A nanobody against a DsrE family protein from Succinivibrio

The surface this nanobody covers is a short beta strand of the target together with the helices and loops around it. The strand offers exposed backbone and a leucine side chain, with charged residues on either side. The target is a DsrE family protein from Succinivibrio, and the sequence here may be just one domain of it. Nothing below comes from a binding experiment: every structure and every effect is a prediction.

Target sequence: MELLIIVKSSACNCVSHNTVKYIVQKAYEEKLNIKGIFFRYDATSITSVEMEKRSDLYGIQKTYTDLYEKYKIPMYVCGGDLQEKGISVESIEKSFTLSGNAELSMMISSCDKVLEL

Starting nanobody: QVQLVESGGGSVQAGGSLRLSCAASGSISSFKILAWFRQAPGKGREGVAVIAFAPYYADAVKGRFTISQDNAKNTLYLQMNSLKPEDTAMYYCAAAERGLGFSYGYVSGLYDYWGQGTQVTVSS

The two are predicted to dock like this:
Amino acid sequence: MELLIIVKSSACNCVSHNTVKYIVQKAYEEKLNIKGIFFRYDATSITSVEMEKRSDLYGIQKTYTDLYEKYKIPMYVCGGDLQEKGISVESIEKSFTLSGNAELSMMISSCDKVLEL
Amino acid sequence: QVQLVESGGGSVQAGGSLRLSCAASGSISSFKILAWFRQAPGKGREGVAVIAFAPYYADAVKGRFTISQDNAKNTLYLQMNSLKPEDTAMYYCAAAERGLGFSYGYVSGLYDYWGQGTQVTVSS
């Protein structure tokens, strides 16, 4: 079974992001595959180092980069949403892959489950 | 710090072939994205071919150029067949540490390391 996690919630919604952290940890313990974590809409701010400098993002960026370092789970951010929000693609922390709607559609089509938080 | 050095450029007649090489001083397999760009006189630098999970190409070179890598030799290649005068340009290899979806593979500002370039000249 392969899972895709789509993260839509802003950094201030700590319940959503704690839930993602728990799901990732549990999936690793049970040797389940996570195809990736895809950031879009308000969650795209989490991926920017410029936004982190302005507001510390409630520590949520570090939560995700720590998960990446520990579990090597691919993380993606929607470039179209970044552009709409005026966030520079050059400001994106290097653990996040610059991506878009075409890649998201292919990921959704190729995985068994999609969770949106 | 990684250094990239291109070679294999030169002059050929239209219809000819060239193979460009890009030797890396560090491990080429550590990069998420490898690419070839080119810059014709008086024009901007444009993407030519990108290797991510699979190779993809600019429309102008599709079917004529092939990008490949040899991790044992730590080298990126560009095989250029059926060359045309409009392929005349300085060719650069580039590498990125961050993953780039196919919408971003041709955005030169997102690449971390660049070679100095090798000239390709195609005469009619």

Numbering is sequential along each chain, with no antibody scheme applied. At the start, CDR3 does most of the work. Its Gly99 and Gly101 form backbone hydrogen bonds with target Leu98 in the strand, while its Arg98, Leu100, Tyr104 and Leu110 pack against that same leucine. Binder Phe102 meets target Glu103 in a helix, and binder Glu97 and Asp112 form salt bridges with target Lys94 in a loop. From CDR1, Lys32 hydrogen-bonds to target Tyr68.

All substitutions are in the nanobody. Each mutant is built on and compared with the reference, meaning the best design up to that point.

With I33T+R98I, predicted affinity rises, and this mutant becomes the reference. Binder position 33, in CDR1, has no steady target contact as either residue. In CDR3, Ile98 still packs on target Lys94 but gives up the arginine's contact with target Leu98 and its hydrogen bond to the backbone of target Ile92. Binder Ser103 gains a hydrogen bond to target Glu103, while binder Leu110 leaves target Leu98 and Asp112 loses its salt bridge. Removing a positive charge beside a lysine may help, but the two substitutions cannot be separated.

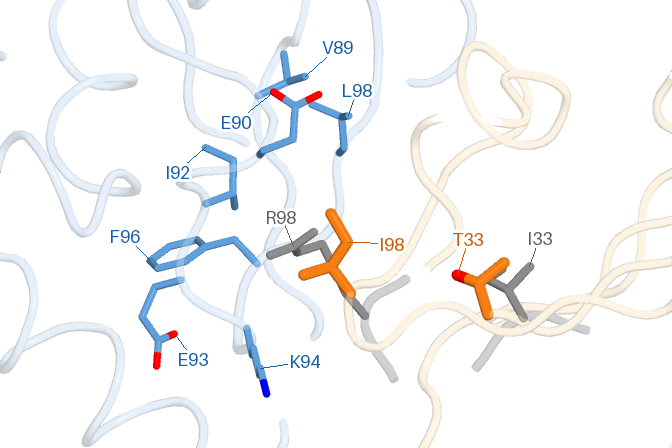
R98I and I33T, with target Ile92, Lys94 and Leu98; old side chains are gray, new ones orange and target residues blue. Here and below, any dashes link polar atoms that lie close in one sampled model; only those that persist from model to model count as bonds in the text.

F102L+L110V brings a predicted loss. In the reference, the ring of binder Phe102 lies against target Ala102, Glu103 and Met106. Leucine keeps only the packing and backbone hydrogen bond to Glu103. Binder Val110 no longer reaches target Glu90 as the leucine did. Both smaller side chains cover less of the target, which may account for the loss.

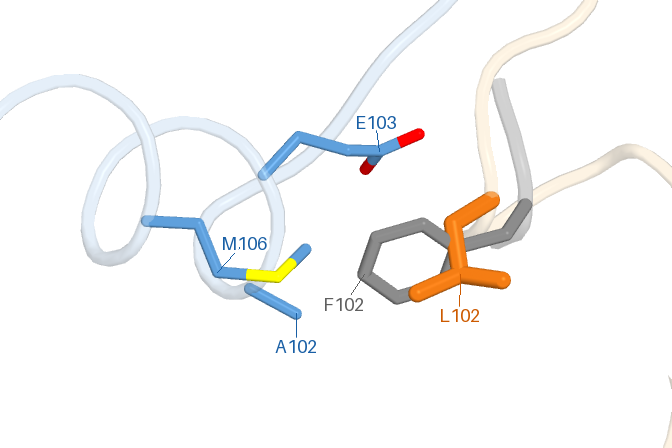
F102L beside target Ala102, Glu103 and Met106.

Predicted affinity falls for L100F+F102Y+L110F. Binder Phe100 packs on target Leu98 just as leucine did, and Tyr102 retains target Glu103 and Met106 but loses Ala102. Binder Phe110 trades target Glu90 for a glancing contact with Val89, and binder Ile98 comes away from target Lys94. The extra bulk seems to buy no useful packing.

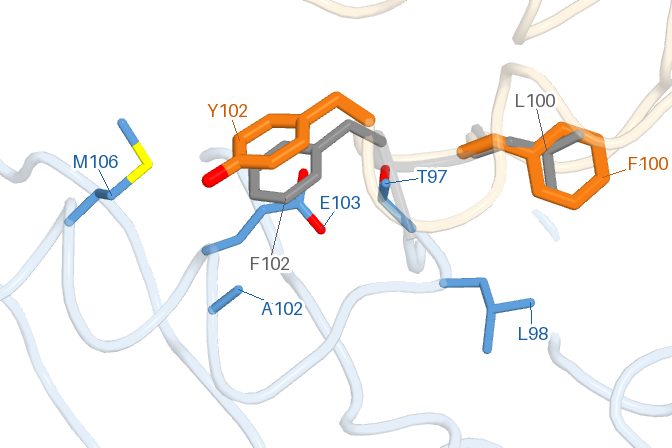
F102Y and L100F, with target Leu98, Ala102, Glu103 and Met106.

Y104R+L110T gives a large predicted loss. The mutant cannot be placed on the target with confidence, so only the old contacts can guide us. Binder Tyr104 packs on target Gly79, Leu98 and Ser99 and hydrogen-bonds to the backbone of Gly80. A flexible, charged arginine is probably a poor replacement in that uncharged niche, although replacing binder Leu110 with a small polar residue may also contribute.

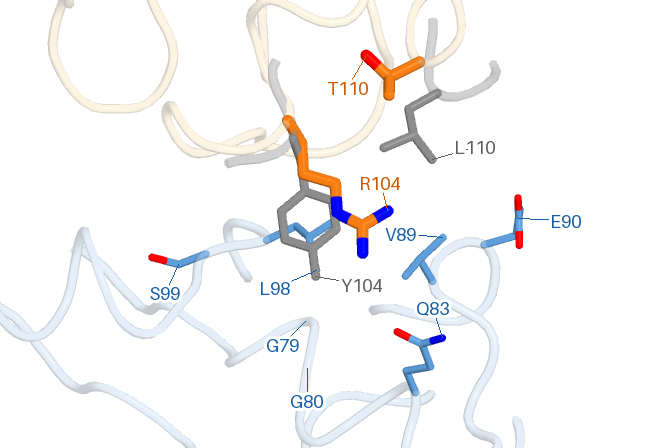
Y104R and L110T, with target Gly79, Gly80, Glu90 and Leu98.

A54S+G101A leaves predicted affinity essentially unchanged, and the reference stays. Binder position 54, in CDR2, makes no steady contact before or after. Binder Ala101 preserves the backbone bond to target Leu98 and adds packing on target Ser99 and Glu103. There appears to be room for a methyl group, though the pair yields no net benefit.

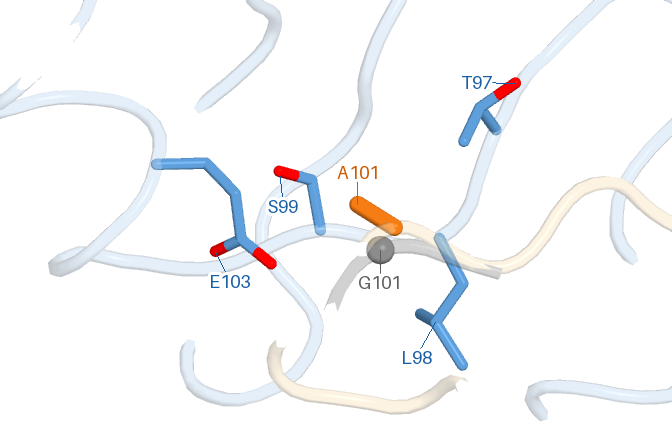
G101A next to target Leu98, Ser99 and Glu103.

For F53P+A96S there is a predicted gain, and both substitutions are carried forward. In CDR2, Pro53 gives up the phenylalanine's packing on target Pro74. Position 96 of CDR3 has no steady contact either way, and binder Ile98 loses its contact with target Lys94. These contacts do not explain the gain; an effect on loop shape is one possibility.

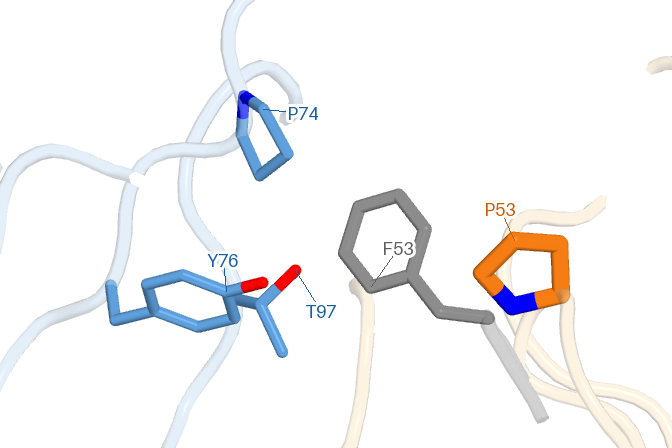
F53P near target Pro74, Tyr76 and Thr97.

E97D+Y104L makes predicted affinity fall sharply, and no reliable complex emerges. Binder Glu97 packed on target Lys94 and formed a salt bridge with it; aspartate has the same charge but less reach. Leucine at binder position 104 is hydrophobic, yet has neither the flat ring that lay on target Gly79 nor a hydroxyl for the Gly80 backbone. Either change could be responsible.

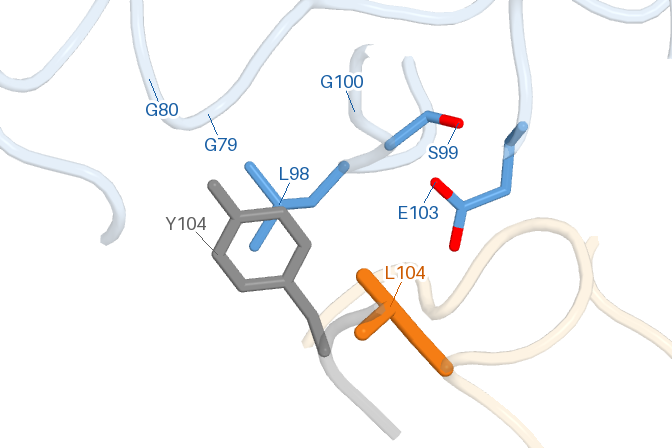
Y104L, with target Gly79, Gly80, Leu98 and Ser99.

The mutant K32G+F102Y+G109L shows a large predicted loss. Removing the side chain of binder Lys32 removes its hydrogen bond to target Tyr68. Binder Tyr102 holds on to target Glu103 but loses Ala102 and Met106, and binder Glu97 stops packing on target Lys94. Leu109, in CDR3, finds no steady contact, like the glycine before it. The interface thins in several places at once.

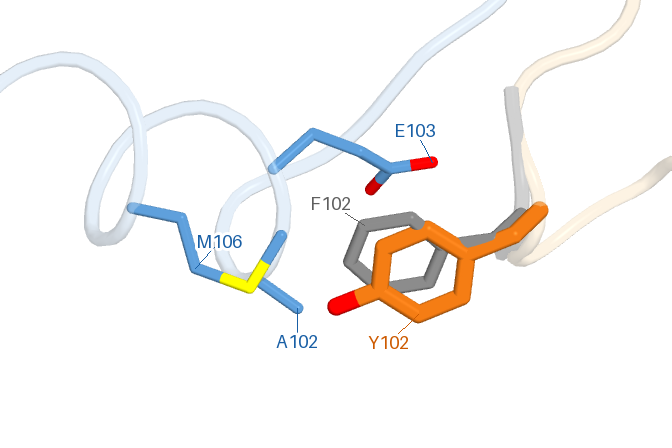
F102Y beside target Ala102, Glu103 and Met106.

With L100N+G109L, predicted affinity falls steeply, leaving no dependable binding mode. Binder Leu100 packed on target Leu98, and a polar asparagine is presumably a poor partner for that side chain. Binder Gly109 had no steady target contact, but glycine permits backbone angles that leucine does not, so the loop itself may also suffer.

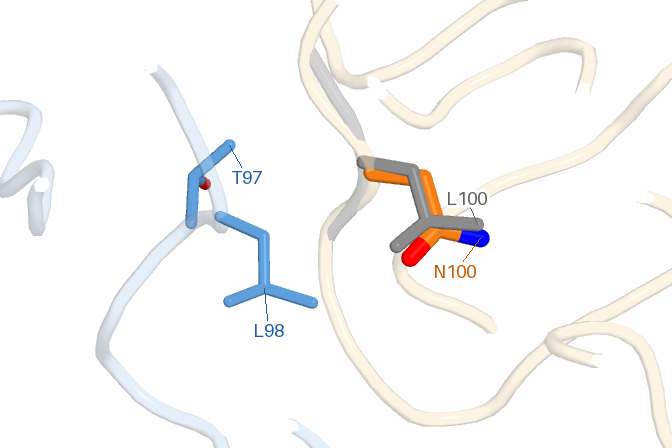
L100N, with target Thr97 and Leu98.

A large predicted loss follows from K32W+Y104F. Binder Phe104 keeps the packing on target Gly79, Leu98 and Ser99 but, lacking the hydroxyl, cannot bond to Gly80. Binder Trp32 loses the bond to target Tyr68, and its neighbor Phe31 now packs on target Tyr68, Lys94 and Ser95. Binder Glu97 loses both its contacts with target Lys94, and binder Ile98 leaves target Ile92, where it rests in the reference. The new packing apparently cannot make up for the lost polar interactions.

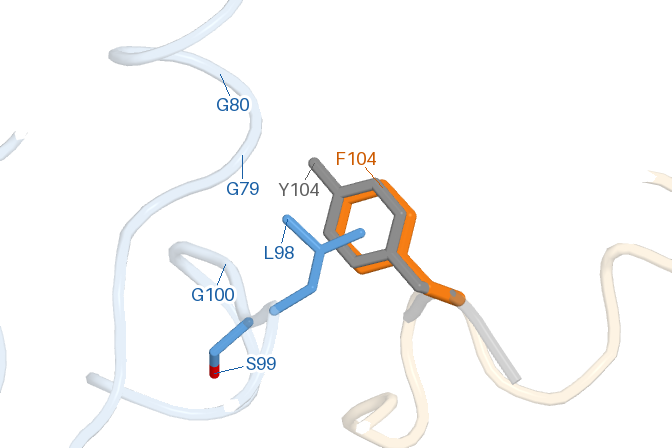
Y104F, with target Gly79, Gly80, Leu98 and Ser99.

G109I+L110I produces a predicted loss. Binder Ile109 makes no steady contact, and Ile110 only grazes target Leu98, whereas the leucine packed on target Glu90. Binder Ile98 shifts from target Ile92 to Lys94. Two adjacent beta-branched residues may restrict this stretch of CDR3 unhelpfully.

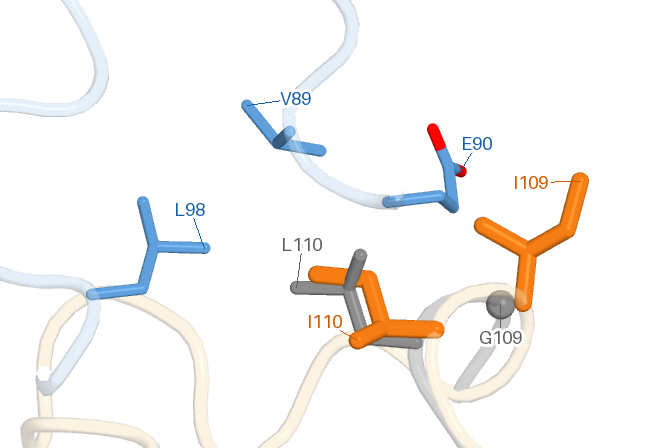
L110I and G109I, with target Val89, Glu90 and Leu98.

Predicted affinity falls a long way with I98W+G101R, for which the binding geometry is uncertain. Binder Ile98 packed on target Ile92, and binder Gly101 was bonded through its backbone to target Leu98. Both replacements are much larger, and an arginine so close to the target strand could well prevent the backbones from meeting.

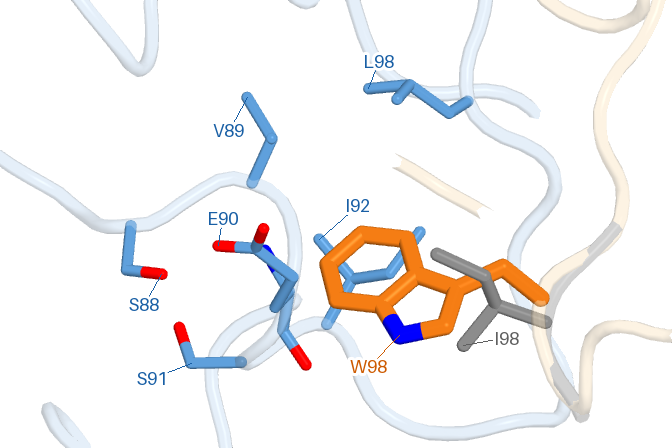
I98W laid onto the earlier design's pose, with target Val89, Glu90, Ile92 and Leu98.

L100W+F102R results in a large predicted loss, with no convincing placement on the target. Tryptophan may be too big for the spot binder Leu100 occupied on target Leu98. Arginine at binder position 102 could in principle pair with target Glu103, but it brings a charge to where phenylalanine also packed on target Ala102 and Met106.

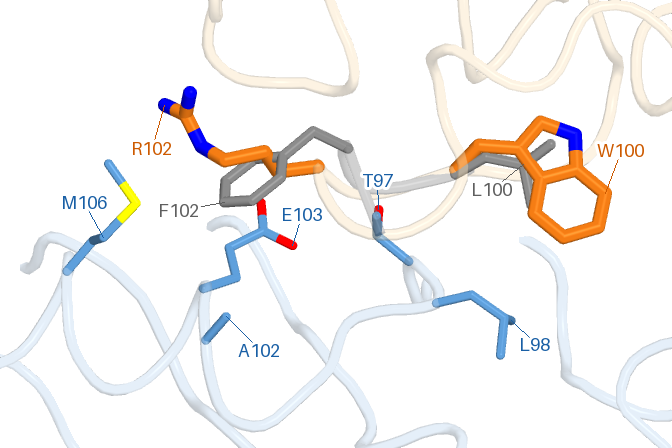
F102R and L100W, with target Leu98, Ala102, Glu103 and Met106.

For I98A+S103L+G109H, predicted affinity falls markedly. Binder Ala98 no longer reaches target Ile92, and binder Leu103 loses both hydrogen bonds that serine made to target Glu103, from its backbone and its side chain. Binder His109 does pack on and bond to target Glu90, and binder Lys32 gains a bond to the backbone of target Ser95. However, binder Leu100 leaves target Leu98, Phe102 leaves target Met106, and Tyr104 loses its bond to target Gly80. Gains at the rim seem insufficient when the center loosens.

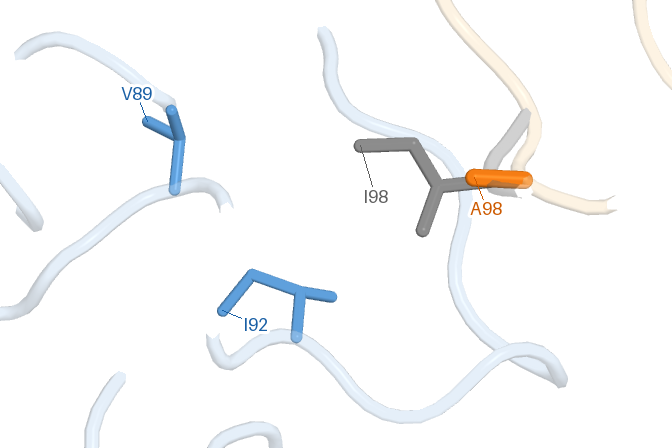
I98A beside target Val89 and Ile92.

G101S+Y104S carries a large predicted loss, and the complex cannot be modelled confidently. Serine at binder position 104 is too short to replace the tyrosine's packing or, probably, to reach target Gly80. Serine at binder position 101 also adds a polar group right beside the backbone pairing with target Leu98, though its share of the loss is unknown.

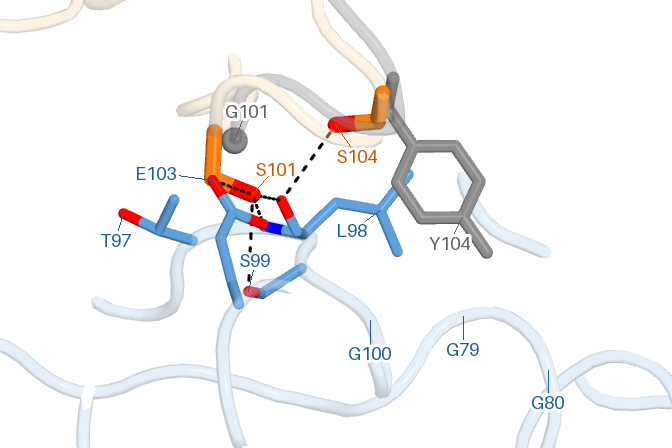
G101S and Y104S, with target Gly79, Gly80, Leu98 and Ser99.

With E97N+G101A+F102P, predicted affinity rises, making this the new reference. Binder Asn97 only brushes target Lys94, so the salt bridge is gone, and binder Ile98 loosens from target Ile92. Binder Ala101 again keeps the backbone bond to target Leu98 and adds packing on target Ser99 and Glu103. Binder Pro102 packs on Glu103 alone and, having no amide hydrogen, loses the backbone bond to it. The contacts offer little explanation. Alanine and proline both restrict the backbone and may hold the loop in its bound shape, but no single substitution can be credited.

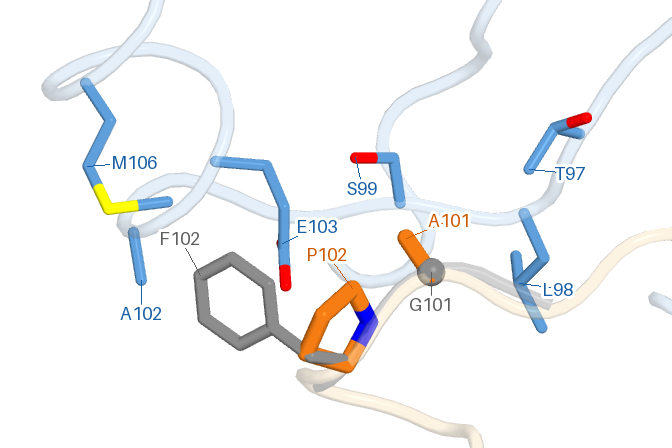
G101A and F102P, with target Leu98, Ser99, Ala102 and Glu103.

I98W+P102N leads to a large predicted loss and no trustworthy model of the complex. Binder Ile98 only lightly touched target Val89 and Ile92, yet both mutants with tryptophan there fare badly, hinting at limited room. Asparagine at binder position 102 also removes the proline that packed on target Glu103, along with any stiffness it supplied.

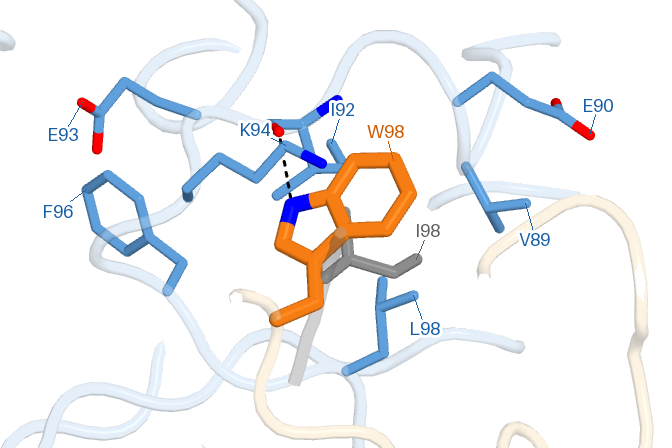
I98W, with target Val89, Ile92, Lys94 and Leu98.

Predicted affinity falls heavily for L100V+P102L+Y104F, whose position on the target is unresolved. Binder Val100 has less reach toward target Leu98, Leu102 frees the backbone that proline constrained, and Phe104 lacks the hydroxyl for target Gly80. All three remain hydrophobic, which suggests that hydrophobicity alone does not satisfy this site.

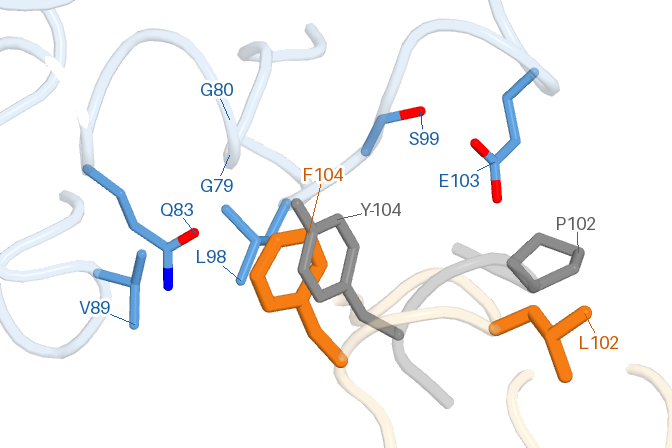
Y104F and P102L, with target Gly79, Gly80, Leu98 and Glu103.

The best design overall is the reference set by E97N+G101A+F102P, which carries I33T+F53P+A96S+E97N+R98I+G101A+F102P relative to the start. It shows a large predicted gain over the starting nanobody, and its modelled interface is of moderate confidence.

Final nanobody: QVQLVESGGGSVQAGGSLRLSCAASGSISSFKTLAWFRQAPGKGREGVAVIAPAPYYADAVKGRFTISQDNAKNTLYLQMNSLKPEDTAMYYCAASNIGLAPSYGYVSGLYDYWGQGTQVTVSS

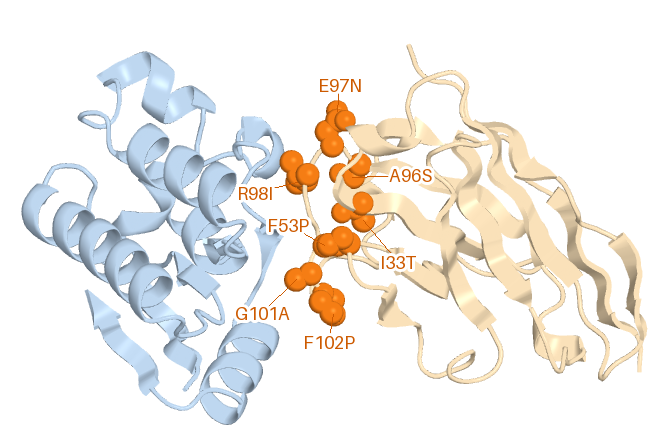
The whole final complex, with the target pale blue, the nanobody pale orange and side chains that differ from the start as orange spheres.

For this target, the predictions favor a CDR3 that pairs its backbone with target Leu98 through binder positions 99 and 101, with glycine at 99, glycine or alanine at 101, and leucine between them. They favor tyrosine at binder position 104, its ring on target Gly79, Leu98 and Ser99 and its hydroxyl available to the Gly80 backbone. Target Glu103 is best met by binder Pro102, in the company of Ala101 and Asn97, and by the hydrogen bonds of binder Ser103. At the edge, binder Lys32 bonds to target Tyr68 and packs on Lys94, whereas the original salt bridges to that lysine appear dispensable.

The predictions argue against replacing binder Tyr104, Leu100 or Lys32, against tryptophan at 98, against anything larger than alanine at 101, and against disturbing Gly109 and Leu110. Every mutant combines several substitutions, so these preferences are inferred from recurring patterns, with the most consistent support for keeping Tyr104 and Leu100.